# A helical minibinder against a TetR family regulator

This site posed a problem of mixed chemistry: a binder had to cover leucine, phenylalanine and tyrosine side chains while also accommodating the acids, lysines and histidines around them. The target was a TetR family transcriptional regulator from Bacillota, possibly one domain of it, and the binder was a 65-residue protein with three helices.

Target sequence: MKHKNVTNEMIRDYVVEALLILMHTKDYNNITIGQITEKAGVNRSTYYRNFDSKEDIIRRFYARLLEKSLDSMDENVKASTRSYLRVHFNTFYEKKDELLLIHKAGLSYLLLDVLNMIFIDKQHLEHDFIKEISVYYHTGGIFNSFLLWFEKGMSISPDDFASICAEIYPSEKKPMLPILLQKKNK

Starting binder: METEEEKLEREVAEFYRKVGRMKARGEIETEEDYQAVLDEFWELVKGKNEMLYVIFEHFLLSGKI

Structure prediction before any mutation:
Amino acid sequence: MKHKNVTNEMIRDYVVEALLILMHTKDYNNITIGQITEKAGVNRSTYYRNFDSKEDIIRRFYARLLEKSLDSMDENVKASTRSYLRVHFNTFYEKKDELLLIHKAGLSYLLLDVLNMIFIDKQHLEHDFIKEISVYYHTGGIFNSFLLWFEKGMSISPDDFASICAEIYPSEKKPMLPILLQKKNK
Amino acid sequence: METEEEKLEREVAEFYRKVGRMKARGEIETEEDYQAVLDEFWELVKGKNEMLYVIFEHFLLSGKI
Repeated sequence: MKHKNVTNEMIRDYVVEALLILMHTKDYNNITIGQITEKAGVNRSTYYRNFDSKEDIIRRFYARLLEKSLDSMDENVKASTRSYLRVHFNTFYEKKDELLLIHKAGLSYLLLDVLNMIFIDKQHLEHDFIKEISVYYHTGGIFNSFLLWFEKGMSISPDDFASICAEIYPSEKKPMLPILLQKKNK
Repeated sequence: METEEEKLEREVAEFYRKVGRMKARGEIETEEDYQAVLDEFWELVKGKNEMLYVIFEHFLLSGKI
């Protein structure tokens, strides 16, 4: 059924839902755009205005989760690595079944695309290489933390996982290994 | 007694509030203004907890401060 008077945001959400439903019963590579648009209740021209590929549908799914968690944060959460991670991991946990479905399909690498798109602003980083590598390091580290969590079936609760990550991630008192080796005589 | 981590968290939260006031006053408009704010924040967190810069950069540039 076609949706009347809907926004592009709603259309994108319908397409995401449709693909995820189809992935429960079909191999991702065998799912056609026609099957997706029929399930979503949108025509092909509307689909092509919103997505460049099936992979963009998965990127949209990740982007919406990240946006949902980021939009919920106040300045106190933003100032605390532990609180920041806890919000993200709890938001993602609400979609555990979908995240594991995508992971089993071999598509979790698309999360890195979205994290890079959201957090890496090359224009504001290009003049300071130490700042630039720090941003890439932390963005990549968060991505691999998500991958490990998915690989373990997300069996660690989001609160526990956030607490573990917050204790491990680099800080003044827990520098990266190369920094530790440089500062051993304090 | 406040730990070094708690102190940084307080200073960072205060920095978010300062930037919010600066934006409300129209003091952050040009690319140079945004870069100056990003550089000031970097100096606050570098060598302490640089993940906080990744977070701040996103919220400043997306207009959500």

All structures and effects on binding were computed rather than measured. Each mutant was made from the running best and compared with it, and every swap was in the binder.

## The binder's tail and first helix

When introduced into this binder, p.Lys64Arg had no appreciable effect on predicted binding. Lys64, in the tail, formed a salt bridge with target Asp71 and a hydrogen bond from its own backbone to target Lys78. Arginine kept both and added packing against target Leu70. Either positive side chain apparently served, and the running best stayed as it was.

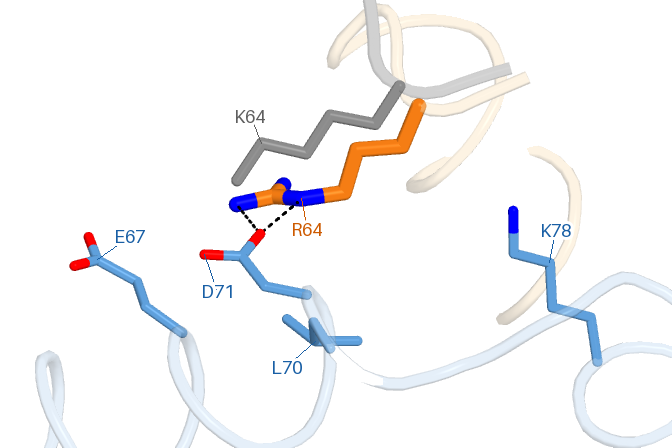
The p.Lys64Arg swap near target Leu70, Asp71 and Lys78, with the old side chain gray, the new one orange and target residues blue. Throughout, dashed lines are the polar contacts of just the one model drawn; only those that persist from model to model count as bonds in the text.

As for p.Val12Glu, this mutant was predicted to bind far more loosely. Val12, on the first helix, had rested against target Ala79, whereas the mutant could not be placed on the target with confidence. A longer, charged side chain probably suited this small nonpolar contact poorly.

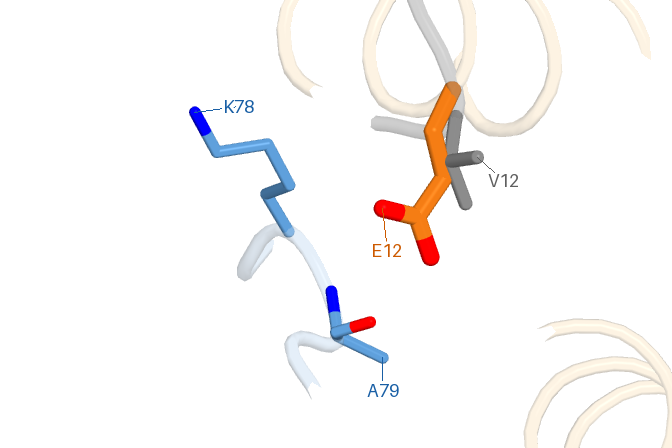
The p.Val12Glu swap beside target Lys78 and Ala79.

Next came p.Glu4Ala, for which predicted binding held. Neither glutamate nor alanine made a lasting target contact from this spot early in the first helix, so the charge seemed dispensable. The swap was not kept.

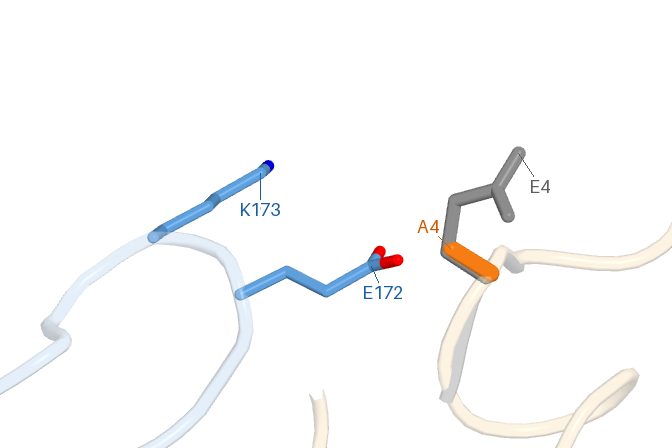
The p.Glu4Ala swap, shown with target Glu172 and Lys173.

With p.Val12Trp in place, the modelled engagement was far worse than that of the running best. Valine's contact with target Ala79 again gave way to an uncertain binding arrangement. Tryptophan is largely nonpolar, so charge could not explain both results here. Both replacements were larger than valine, which suggested limited room.

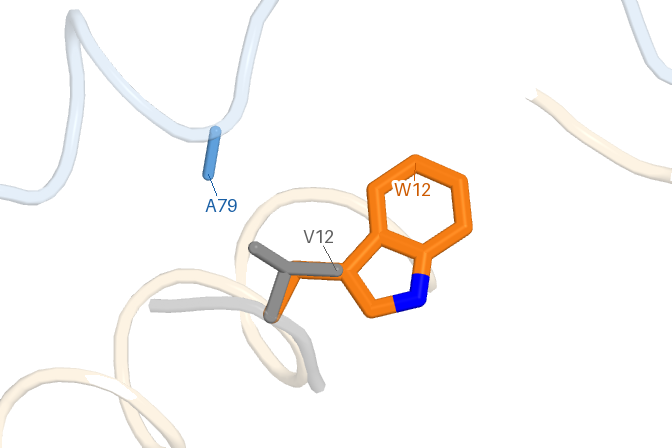
The p.Val12Trp swap beside target Ala79.

## The third helix and the loop leading into it

Introducing p.Asn49Ile severely impaired predicted binding. Asn49, in the loop before the third helix, had hydrogen-bonded to target Thr81, and the mutant had no reliable modelled position. Isoleucine's side chain cannot make that bond. Asparagine also often caps the start of a helix, so the binder's own shape may have suffered.

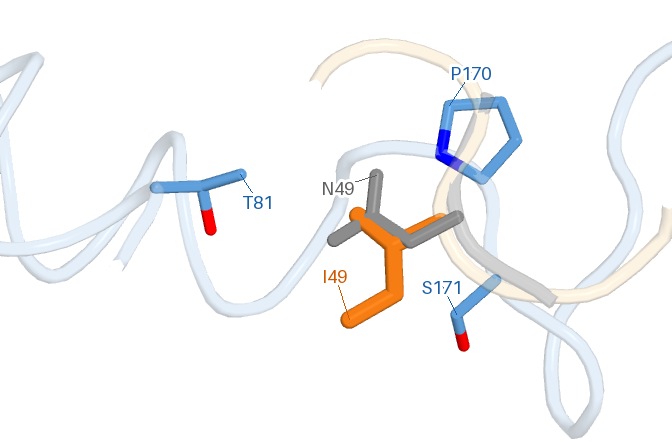
The p.Asn49Ile swap near target Thr81, Pro170 and Ser171.

The p.Phe59Met mutant was expected to bind more loosely than the running best. On the third helix, Phe59 lay against target Leu70, Met73 and Lys78. Methionine retained Leu70 and Lys78 but lost Met73, and a new hydrogen bond from binder His58 to the backbone of target Ile118 did not compensate. A broad ring probably filled this patch better than a flexible chain.

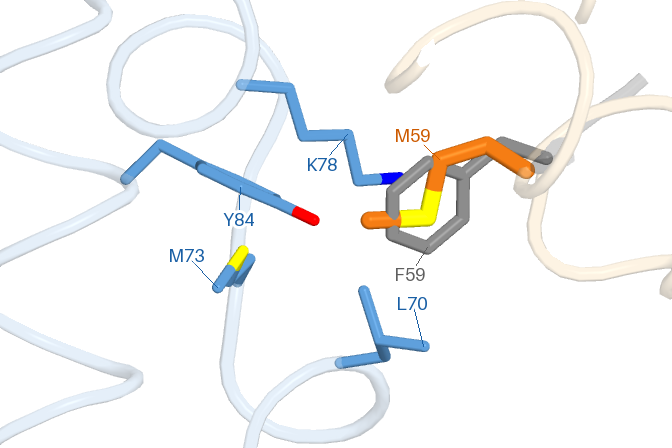
The p.Phe59Met swap among target Leu70, Met73, Lys78 and Tyr84.

For p.Glu9Ala together with p.Leu52Ile, predicted binding worsened sharply. Glu9 on the first helix had touched target Ser80, and Leu52 on the third had touched the adjacent Ala79. No trustworthy arrangement emerged for the mutant. Shortening one side chain or moving the other's branch closer to the backbone could have disturbed this shared patch, but the two effects could not be separated.

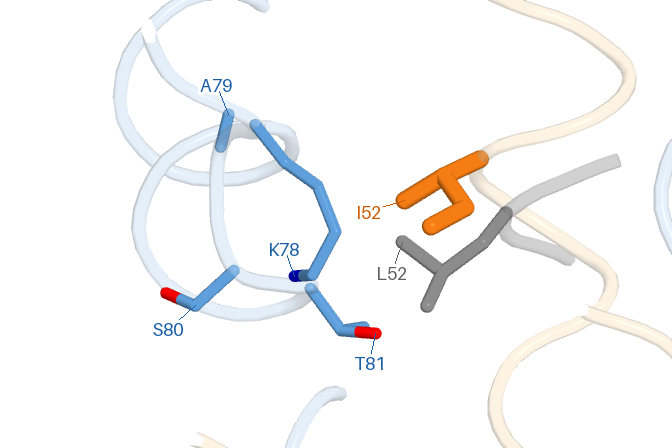
The p.Leu52Ile swap near target Lys78, Ala79, Ser80 and Thr81.

With p.Glu57Arg in place, the target was predicted to be engaged better than by the running best. Glu57, midway along the third helix, had only grazed target Phe119, Asp121, His124 and Leu125. Arginine hydrogen-bonded to the backbones of target Phe119, Asp121 and Lys122, and formed a salt bridge with target Glu126, to which binder Tyr53 also gained a hydrogen bond. Its long, positive, donor-rich side chain seemed well matched to backbone carbonyls beside an acid. Although some contacts disappeared, including the bond from binder Glu50 to target Ser134, this mutant became the running best.

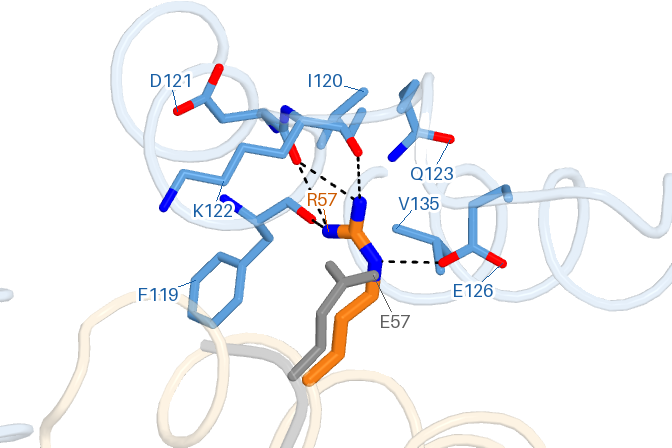
The p.Glu57Arg swap near target Phe119, Asp121, Lys122 and Glu126.

When introduced into this new background, p.Met51Gln impaired computed binding. Met51, near the start of the third helix, had nestled among target Thr81, Tyr84, Leu85, His138, Ile142 and Tyr169. Glutamine retained only His138. The two side chains are similar in length, so the polar amide was the likely mismatch in this largely hydrophobic pocket.

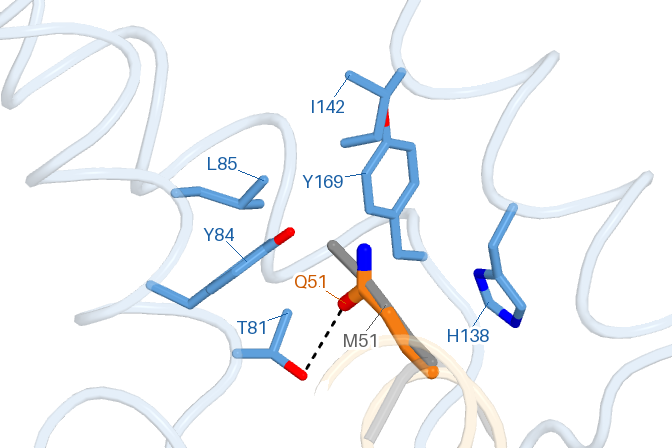
The p.Met51Gln swap among target Thr81, Tyr84, Leu85, His138, Ile142 and Tyr169.

The mutant combining p.Glu50Met and p.Arg57Met was predicted to bind more loosely. At position 50, methionine merely brushed target Ser134 and His138, as glutamate had. Met57 settled against target Leu125 and Val135 but gave up arginine's backbone bonds and salt bridge, and binder Tyr53 lost its bond to target Glu126. The loss of this polar network was a plausible cause, though neither swap was tested alone.

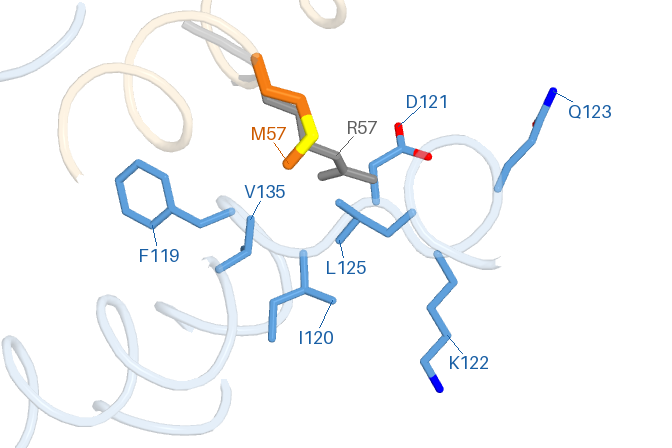
The p.Arg57Met swap near target Phe119, Asp121, Lys122, Leu125 and Val135.

## Where the first and third helices meet the target

Pairing p.Glu9Leu with p.Leu61Trp made predicted binding worse. Leu9 added target Ala79 to the existing Ser80 contact. Late in the third helix, Leu61 had packed against target Lys122 and Leu125 and bonded to Lys122 through its own backbone, whereas tryptophan touched only target His124. Binder Arg57 lost its bond to the target's Asp121 backbone, and binder Arg17 lost its salt bridge with target Glu75. The bulky ring may have disturbed the target loop, but the blame could not be assigned to one swap.

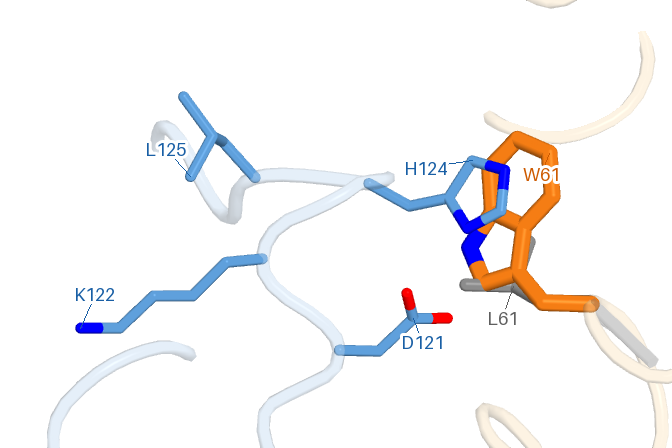
The p.Leu61Trp swap near target Asp121, Lys122, His124 and Leu125.

With p.Glu9Tyr and p.Val54Trp in place, modelled engagement was worse than that of the running best. Tyr9 kept target Ser80, reached Ala79 and hydrogen-bonded to Asn76. On the third helix, Trp54 kept valine's contacts with target Phe119, Val135 and His138, added Tyr84 and Ile142, and hydrogen-bonded to Thr139. These richer contacts did not explain the decline, and either swap could have been responsible.

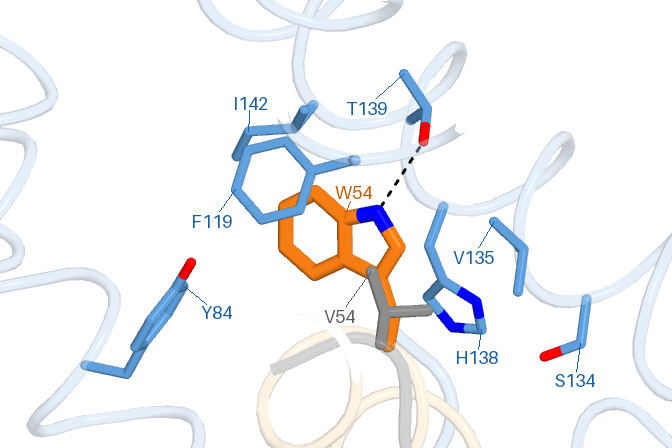
The p.Val54Trp swap among target Tyr84, Phe119, Val135, His138, Thr139 and Ile142.

Introducing p.Tyr16Leu greatly impaired predicted binding. Tyr16, on the first helix, lay against target Glu75 and Lys78, and leucine kept both while adding Ala79. However, binder Arg17 lost its salt bridge with target Glu75, and binder Lys48 lost a backbone-to-backbone bond with target Glu172. The flat ring may have helped set the binder's position, though the contacts only partly accounted for so large a drop.

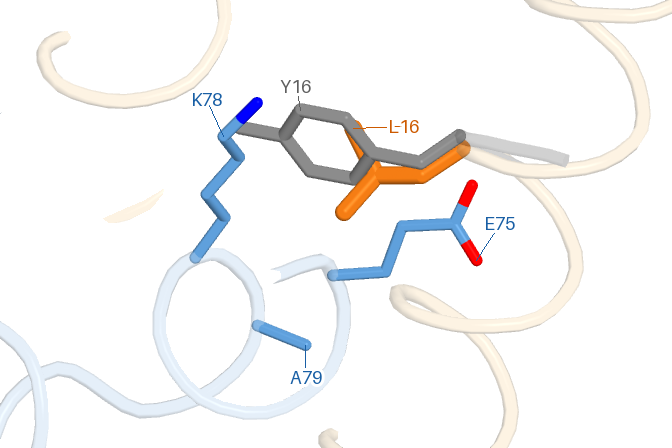
The p.Tyr16Leu swap beside target Glu75, Lys78 and Ala79.

## The ends of the third helix and the body of the first

As for p.Glu50Ser, this mutant was predicted to bind more tightly. Glu50, at the start of the third helix, had hardly reached target Ser134 and His138. Serine hydrogen-bonded to target His138 and Glu172, and its backbone also bonded to Glu172, while the bond from binder Lys48 to that residue disappeared. Binder Asn49 now touched target Pro170, and the backbone of binder Met51 bonded to target His138. A short, neutral hydroxyl probably allowed a closer approach, with polar bonds that neither glutamate nor methionine had made in this background. This mutant became the running best.

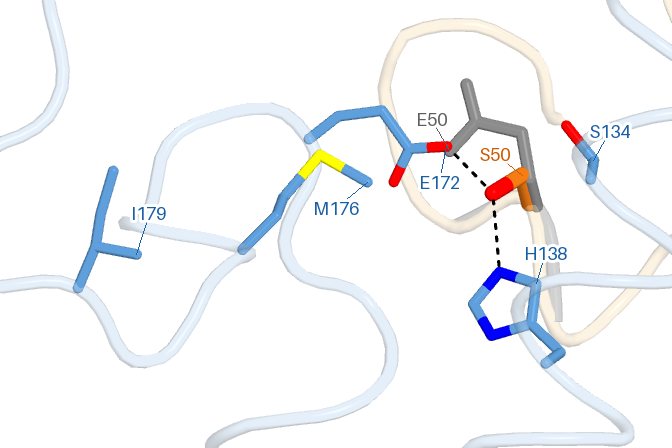
The p.Glu50Ser swap near target Ser134, His138 and Glu172.

For p.Gly20Ala together with p.Lys64Arg, predicted binding improved, and both swaps were kept. Position 20, in the first helix, made no persistent target contact before or after, although alanine generally stabilizes a helix better than glycine. Arg64 again preserved the bonds to target Asp71 and Lys78 and added Leu70. That swap had been neutral in the starting design, but the background had since changed and p.Gly20Ala was never tested alone, so the credit remained with the pair.

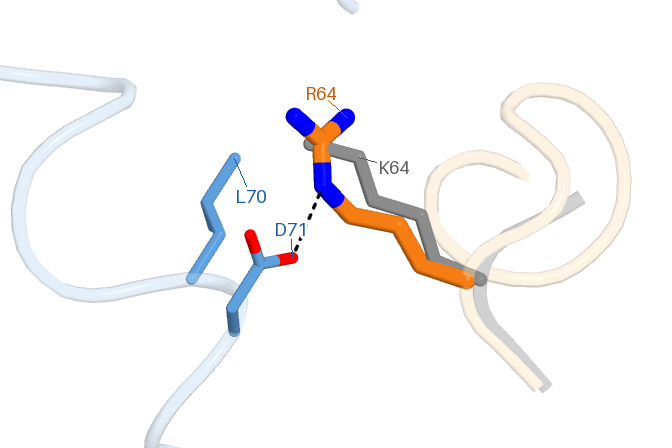
The p.Lys64Arg swap beside target Leu70 and Asp71.

## What the target wanted from a binder

The best design carried p.Gly20Ala, p.Glu50Ser, p.Glu57Arg and p.Lys64Arg. Its modelled interface was confident, and its predicted binding was far better than that of the starting design.

Final binder: METEEEKLEREVAEFYRKVARMKARGEIETEEDYQAVLDEFWELVKGKNSMLYVIFRHFLLSGRI

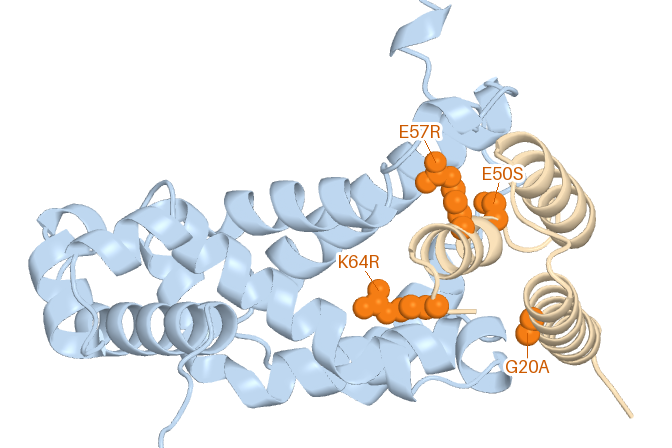
The final complex, with the target pale blue, the binder pale orange and the side chains that differ from the start as orange spheres.

The predictions favored a third helix that combined nonpolar packing with well-placed polar groups. They preferred Met51 against target His138 and Ile142, and the ring of Phe59 against target Leu70 and Met73. Among polar residues, they favored Asn49 at target Thr81, a small hydroxyl at position 50 for target His138 and Glu172, and Arg57 for target Glu126 and the nearby backbone. On the first helix, they favored compact Val12 at target Ala79 and aromatic Tyr16 against target Glu75 and Lys78. Salt bridges from binder Arg17, Asp39 and Arg64 to target Glu75, Lys131 and Asp71, respectively, completed the interface, although their necessity was not tested.

The predictions argued against larger side chains at binder position 12, aliphatic replacements at 16, 49 and 59, a polar amide at 51, and glutamate at 50 or 57. Tryptophan at 54 or 61 and isoleucine at 52 were also suspect, but each was tried only alongside a swap at position 9. Extra contacts alone did not ensure better predicted binding.